# Mutating a minibinder against a TNFR-Cys domain-containing protein

The target is a TNFR-Cys domain-containing protein from Amniota, possibly just one domain of it.

Target sequence: RLPREDVGARPWRCSRPGWWFHTNAVSLPELICDKCPAGTYVSKHCTKSTLRECSPCPDGTFTKHENGIERCHPCRKPCELPMIEKTHCTALTDRECTCLSGTFQINDTCVPYTVCPVGWGVRKKGTETEDVRCKPCPRGTFSDVPSSVMKCKTYTDCFGKNMRMERPTKL

Starting minibinder: MMSPAKLRILIRLLEMILAQAEAEQRSGYLEDGDRRTNRRNIRQYRRALRRYRRRYRRAARAAQ

The two are predicted to dock like this:
Amino acid sequence: RLPREDVGARPWRCSRPGWWFHTNAVSLPELICDKCPAGTYVSKHCTKSTLRECSPCPDGTFTKHENGIERCHPCRKPCELPMIEKTHCTALTDRECTCLSGTFQINDTCVPYTVCPVGWGVRKKGTETEDVRCKPCPRGTFSDVPSSVMKCKTYTDCFGKNMRMERPTKL
Amino acid sequence: MMSPAKLRILIRLLEMILAQAEAEQRSGYLEDGDRRTNRRNIRQYRRALRRYRRRYRRAARAAQ
Repeated sequence: RLPREDVGARPWRCSRPGWWFHTNAVSLPELICDKCPAGTYVSKHCTKSTLRECSPCPDGTFTKHENGIERCHPCRKPCELPMIEKTHCTALTDRECTCLSGTFQINDTCVPYTVCPVGWGVRKKGTETEDVRCKPCPRGTFSDVPSSVMKCKTYTDCFGKNMRMERPTKL
Repeated sequence: MMSPAKLRILIRLLEMILAQAEAEQRSGYLEDGDRRTNRRNIRQYRRALRRYRRRYRRAARAAQ
């Protein structure tokens, strides 16, 4: 929230992008201050005769955009297992949590992707929140390894890569 | 503070996804982009697994 309210007056008004000002019940002129850059906060507001001062966000806090706030936002709490940290807390960025690669999120848990069996390939790859979808390989295609990432391959793909054709023996 | 039981569950998850990723890396048919991504994931899982196994050993001793 913007800082201080003056008695009986709105505490803050912004007149254009990159500028902040406030009015108070006793003083009539609106002050227009420069914003502080991302990663900093307003440690001292401007006056009629002085410029605003910006200070770096303390550890564990951040500002993502240029701003006129007196206090950086706290980063969210550390990620709890099975979530891991996708984005670190820095002066510019909040902490973000995600499931490990190879898993997707259902509610508050991480679940391993479905593994498509031999003879099946990935129809739709998994996302952070959706499982892999598998399909049986169509005629003229194959998949010879259980995988959550591998699509069905054509025999032409083997020839195009100068690979020898081998009959799968692991079916 | 993370309990030994919860650490064990995470370690088992990491072991399972690492084993699958290693099996896929040995296949001859991953596309180059997928193969590179999978190698990166394997490194990350191994790093995490070392970290959590150490933490599990510490937590198990403290609970005794």

All structures and outcomes here are computed predictions, and none has been checked by experiment.

## Trial 1: Q20R

Gln20, in the binder's first helix, rests against the target's Val115 and hydrogen bonds to the backbone of its Pro146. With arginine in its place, predicted affinity is far lower than for the starting design, which remains the reference, meaning the best design so far.

The variant has no reliable binding pose, so its contacts cannot be read. Glutamine's neutral amide may be just the right length to reach the target backbone, a fit that the longer, charged arginine would struggle to copy.

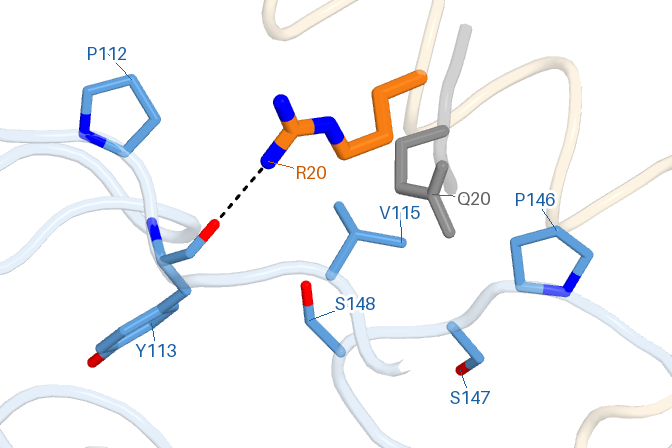
Q20R near the target's Val115 and Pro146, with the old side chain in gray, the new one in orange and target residues in blue. Dashes in these pictures mark polar contacts in a single prediction; a bond that most other predictions lack is treated as absent in the text.

## Trial 2: N41D

Asn41 sits in the binder's second helix and only grazes the target's Ser101. The aspartate variant ranks far worse and is dropped.

No trustworthy pose emerges, and such a light contact does not explain so large a loss. Aspartate has nearly the same shape as asparagine, so the cost may come from adding a negative charge or removing a hydrogen bond donor.

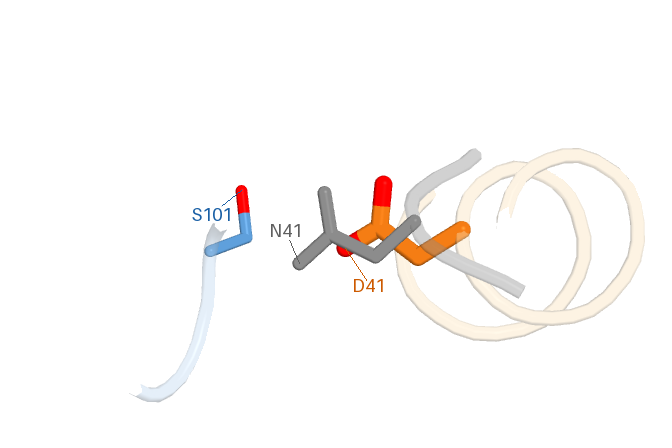
N41D beside the target's Ser101.

## Trial 3: I17S

Ile17, in the first helix, lies against the target's Leu100 and Thr103. Changing it to serine lowers predicted affinity, so isoleucine stays.

The binder's placement becomes uncertain. Serine is small and polar, and probably cannot cover the nonpolar surface that isoleucine's branched side chain buries.

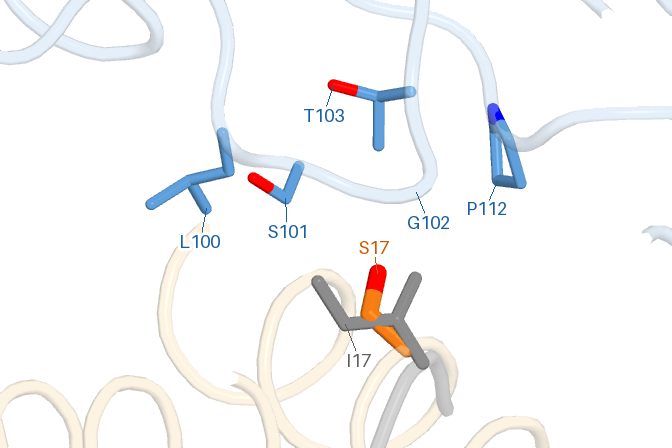
I17S laid onto the earlier design's pose, with the target's Leu100 and Thr103 among the residues drawn.

## Trial 4: E24M

Farther along the same helix, Glu24 sits against a target loop, hydrogen bonding to Ser147 and to the backbone of Ser148. Methionine here ranks far worse, and the reference is unchanged.

Again the prediction gives no dependable pose. Methionine has a similar reach to glutamate but lacks the carboxylate, a strong hydrogen bond acceptor. This serine-bearing loop likely needs a polar partner.

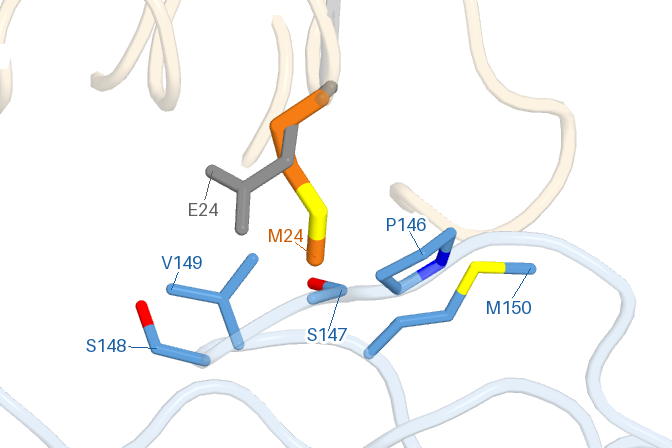
E24M laid onto the earlier design's pose, next to the target loop from Pro146 to Met150.

## Trial 5: R35S

Arg35, in the second helix, makes no consistent contact with the target. With serine there, predicted affinity is higher, and R35S becomes the new reference.

Ser35 makes no lasting contact either, so the interface does not explain the gain. Removing a positive charge from this arginine-rich helix might ease repulsion or change how the binder holds its shape, but that is a guess.

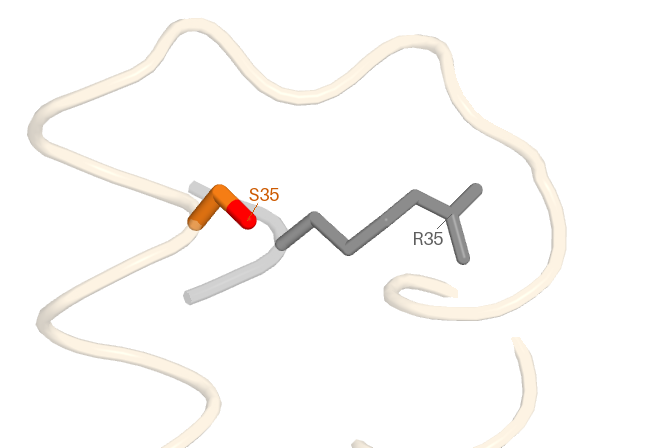
R35S, with no target residue close enough to be drawn.

## Trial 6: Q20R

Arginine is tried at position 20 again, now with Ser35 in place. Gln20 still touches the target's Val115 and bonds to the Pro146 backbone. The variant ranks far worse than the reference and is discarded.

As before, it has no reliable pose. Whatever Ser35 contributes, it does not seem to make up for losing the glutamine.

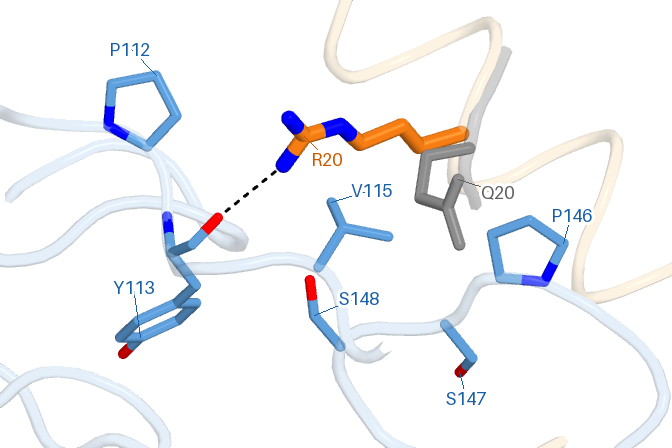
Q20R in the Ser35 design, near the target's Val115 and Pro146.

## Trial 7: L14F

Leu14, in the first helix, just brushes the target's Leu100. Phenylalanine brings a much lower predicted affinity, so leucine is kept.

The complex is too uncertain to show new contacts. A light contact need not mean there is room to spare: a broad, rigid ring could crowd the target or disturb the packing between the binder's own helices.

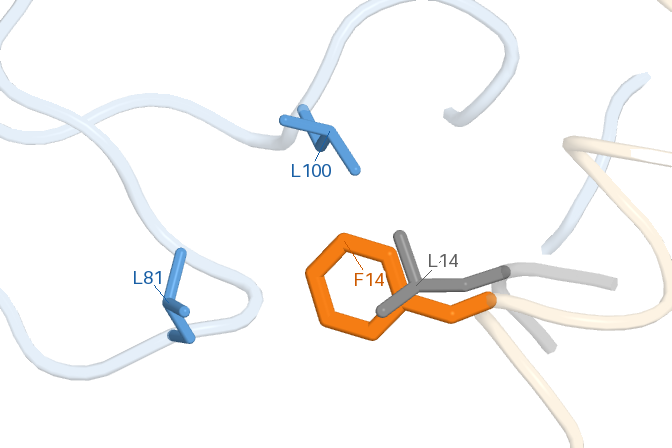
L14F with the target's Leu81 and Leu100.

## Trial 8: Y29K

Tyr29 lies in the loop joining the binder's helices. It presses against the target's Phe142, Met150, Lys153 and Met163, and its backbone hydrogen bonds to Lys153. Lysine in this position ranks about the same, so the reference keeps tyrosine.

Lys29 retains the backbone bond and the Met150 contact but gives up the rest of the ring's packing. It lies against the target's Asp144 and Val145 instead, forming a salt bridge with Asp144. The new charge pair plausibly offsets the lost aromatic contacts.

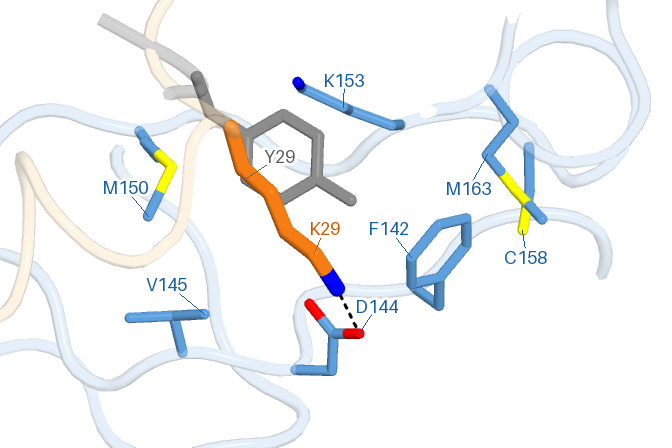
Y29K among target residues including Phe142, Asp144, Met150 and Lys153.

## Trial 9: L13W

Leu13, in the first helix, touches the target's Pro82 and Pro112 in the current reference. Predicted affinity falls sharply with tryptophan, and the mutation is left behind.

No convincing pose is found. Aromatic rings often stack well on proline, but tryptophan's double ring is probably too bulky for the space between these two.

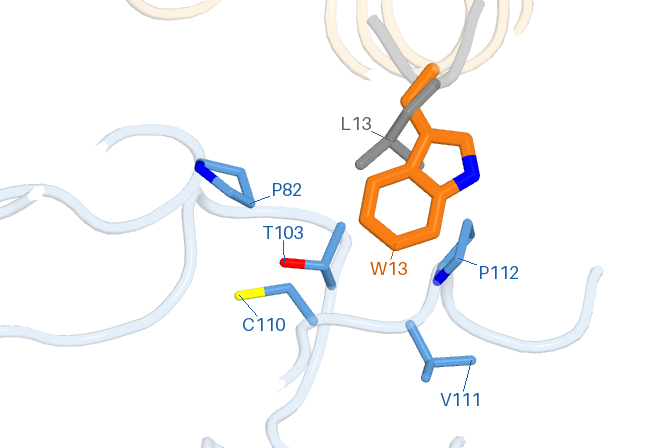
L13W near the target's Pro82, Thr103 and Pro112.

## Trial 10: L14Y

Tyrosine now replaces Leu14, the binder residue in faint contact with the target's Leu100. This design ranks far worse and is set aside.

Like the phenylalanine variant, it cannot be placed on the target with confidence. Since the loss appears with or without a hydroxyl group, the ring itself is the likelier problem.

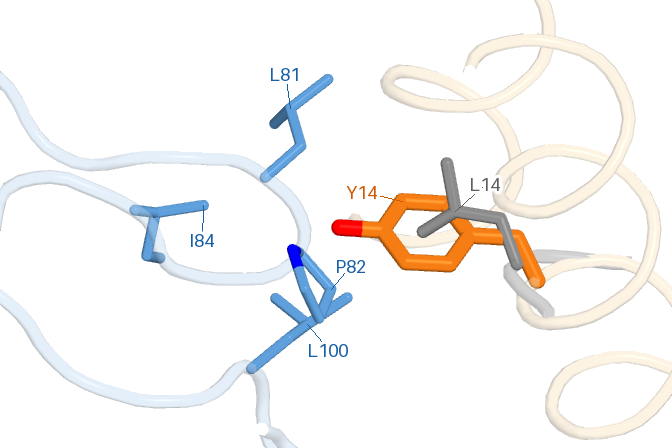
L14Y with the target's Leu81, Pro82, Ile84 and Leu100.

## Trial 11: Y29W

Tryptophan replaces Tyr29, whose ring meets the target's Phe142, Met150, Lys153 and Met163 and whose backbone bonds to Lys153. The variant ranks better and takes over as the reference, which now carries R35S+Y29W.

Trp29 keeps those packing partners and extends to Asp157, Cys158 and Lys161 in a target helix. The backbone bond to Lys153 is gone, but a hydrogen bond to Asp144 appears. Tryptophan likely suits this patch because it combines a wide nonpolar face with a ring NH that can donate a hydrogen bond. Lysine also reached Asp144, but at the expense of much of the packing.

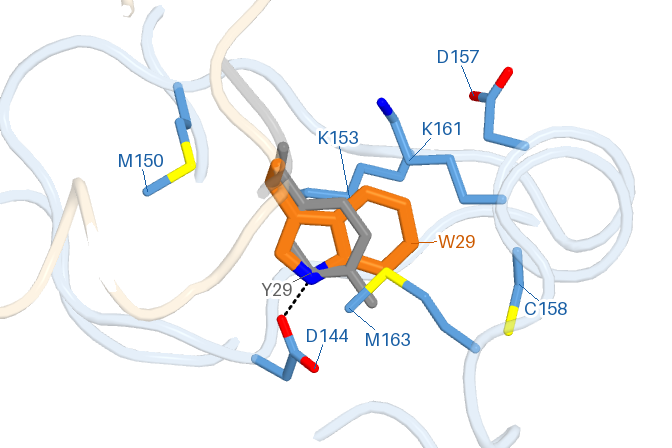
Y29W with the target's Asp144, Met150, Lys153, Asp157, Cys158, Lys161 and Met163.

## Trial 12: G28A

The neighboring loop residue, Gly28, has only a glancing contact with the target's Lys161. Predicted affinity is lower with alanine, so glycine remains.

Ala28 touches the target's Met163, and the contacts around it rearrange. The binder's Ser27 picks up the target's Met150 and its Glu31 gains a salt bridge with Lys153, while Glu24 and Trp29 both lose Met150. Glycine allows backbone angles that other residues resist, so even a methyl group may shift the loop and leave the tryptophan less well seated.

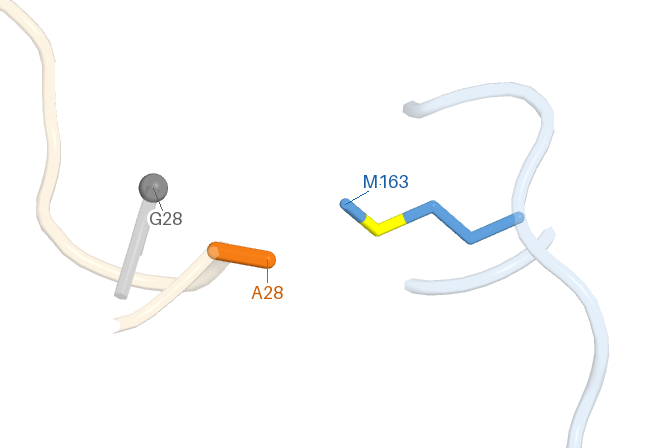
G28A beside the target's Met163.

## Trial 13: L13F

In this reference, the binder's Leu13 rests on the target's Pro112. Swapping it for phenylalanine gives a design that ranks worse and is not carried forward.

Phe13 reaches Pro82 and Thr103 as well as Pro112. Elsewhere, the binder's Asp34 gains the target's Val149, but its Leu10 loses Pro82. The ring may be taking space from a neighbor, so touching more of the target need not mean fitting it better. The larger loss with tryptophan, though on an earlier reference, also suggests limited room.

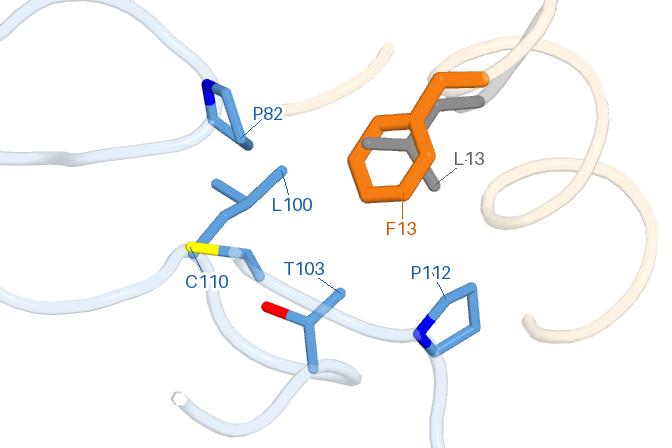
L13F with the target's Pro82, Thr103 and Pro112 among the residues drawn.

## Trial 14: L10F

Leu10, one helical turn earlier, sits against the target's Leu81 and Pro82. Phenylalanine raises predicted affinity, making R35S+Y29W+L10F the reference.

Phe10 holds both contacts and adds the target's Leu100. The binder's Met2 now meets Leu81 and its Leu14 settles against Leu100, although Tyr45 loses its contact with that leucine. The ring probably bridges the nonpolar patch formed by these two target loops, which seems to have room for an aromatic group from position 10 that positions 13 and 14 lack.

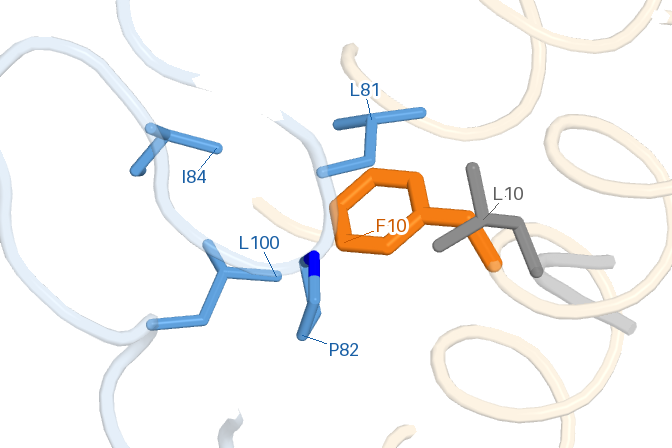
L10F with the target's Leu81, Pro82, Ile84 and Leu100.

## Trial 15: A23R

Ala23, in the first helix, has no regular partner on the target. Predicted affinity is essentially unchanged with arginine, and the reference stands.

Arg23 reaches the target's Val145 but forms no salt bridge or hydrogen bond with the target. A flexible side chain lying along the edge of an interface may bury too little surface to matter.

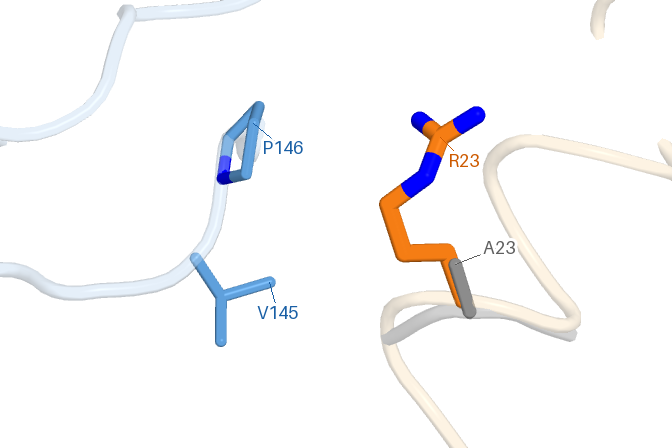
A23R near the target's Val145 and Pro146.

## Trial 16: T37K

Thr37, in the second helix, does not consistently touch the target. The lysine variant ranks level with the reference and is not adopted.

Lys37 finds no partner on the target either, and probably faces solvent. Adding a positive charge here has no clear cost, which argues against net charge alone explaining the gain from R35S.

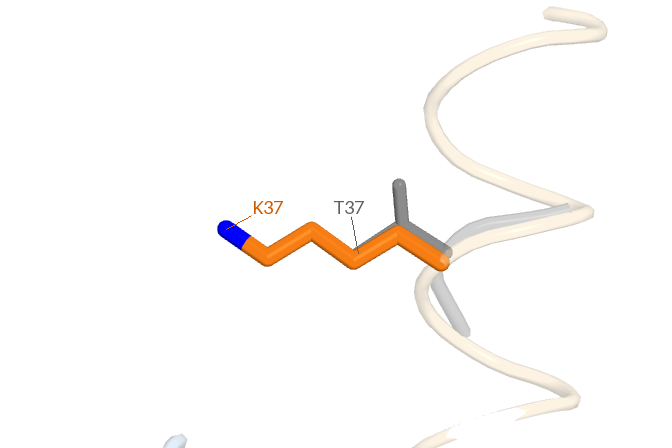
T37K, with no target residue near enough to appear.

## Trial 17: R58A

Arg58 lies toward the far end of the second helix, without any stable target contact. Trimming it to alanine leaves predicted affinity about where it was, so arginine is retained.

Ala58 is likewise out of contact. Both residues sit comfortably in helices, which may be all this position requires. Removing an arginine is evidently not enough in itself to improve the prediction.

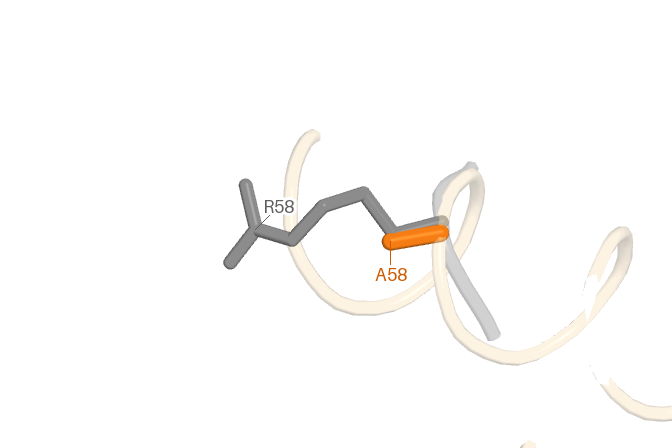
R58A, with no target residue within drawing range.

## Trial 18: Q20R

Arginine is tested at position 20 in the design carrying R35S+Y29W+L10F, where Gln20 still meets the target's Val115 and the Pro146 backbone. It ranks worse, though by less than in its earlier trials, and glutamine stays.

This time there is a pose to inspect. Arg20 keeps Val115, but its hydrogen bond goes to the backbone of the target's Tyr113 instead of Pro146, and the binder's Ile17 loses Thr103. The contacts added by Trp29 and Phe10 may help hold the complex in place, while the longer side chain appears to trade away a well-placed bond and loosen the packing nearby.

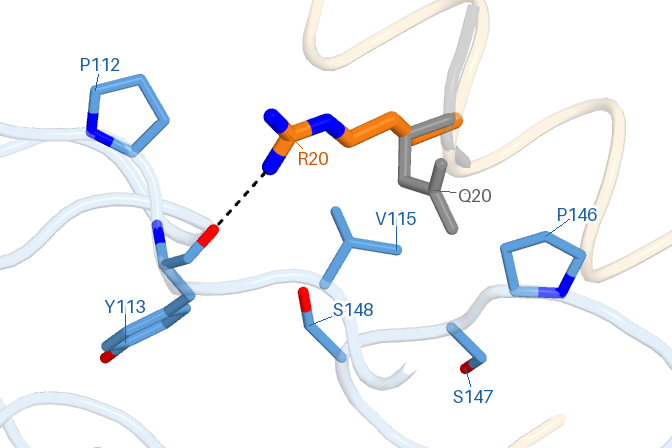
Q20R with the target's Tyr113, Val115 and Pro146 among the residues drawn.

## Trial 19: M2P

Met2, in the loop at the binder's N-terminus, touches the target's Leu81. Proline makes no real difference to the ranking, and the reference keeps methionine.

Pro2 also rests on Leu81. Either side chain can probably supply this modest nonpolar contact, and ahead of the helix, proline's rigid backbone is unlikely to disrupt much.

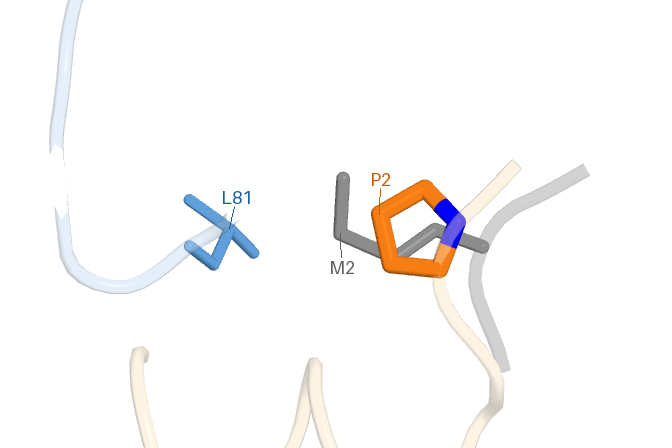
M2P beside the target's Leu81.

## The final design

The best design overall carries R35S+Y29W+L10F. It ranks far better than the starting design, and its interface is predicted with confidence.

Final sequence: MMSPAKLRIFIRLLEMILAQAEAEQRSGWLEDGDSRTNRRNIRQYRRALRRYRRRYRRAARAAQ

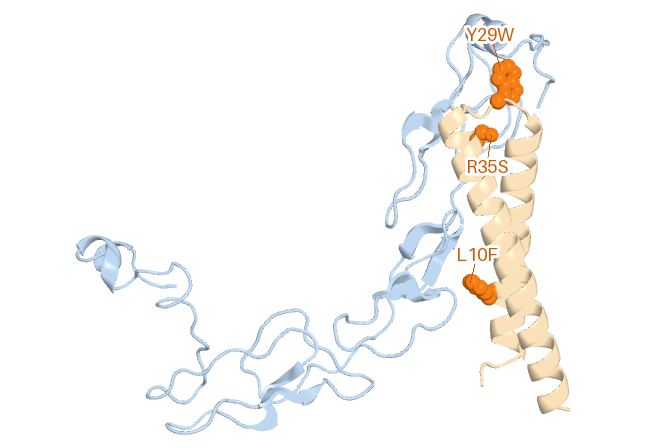
The whole final complex, with the target in pale blue, the binder in pale orange and the side chains that differ from the start as orange spheres.

## What this target wants from a binder

The predictions favor nonpolar side chains of the right size along the binder's first helix, covering the target's Leu81, Pro82, Leu100, Thr103 and Pro112. That means phenylalanine at position 10, leucines at 13 and 14, and isoleucine at 17. Aromatic rings at 13 or 14 and a small polar residue at 17 are best avoided. The binder's Met16, Tyr45 and Tyr52 also contact this region, but were never varied.

Next comes a polar stretch, where the modelled interface prefers Gln20 bonded to the backbone of the target's Pro146, and Glu24 bonded to Ser147 and the Ser148 backbone. Arginine at 20 and methionine at 24 both lower predicted affinity.

In the binder's loop, the predictions favor glycine at 28 over alanine, followed by tryptophan at 29, which spreads across the target's Phe142, Met150, Met163 and their neighbors while hydrogen bonding to Asp144.

In the second helix, serine is preferred to arginine at 35 and asparagine to aspartate at 41, for reasons the contacts leave open. Positions 2, 23, 37 and 58 each tolerate the one substitution tried, making them reasonable places to adjust the binder with little expected change in affinity.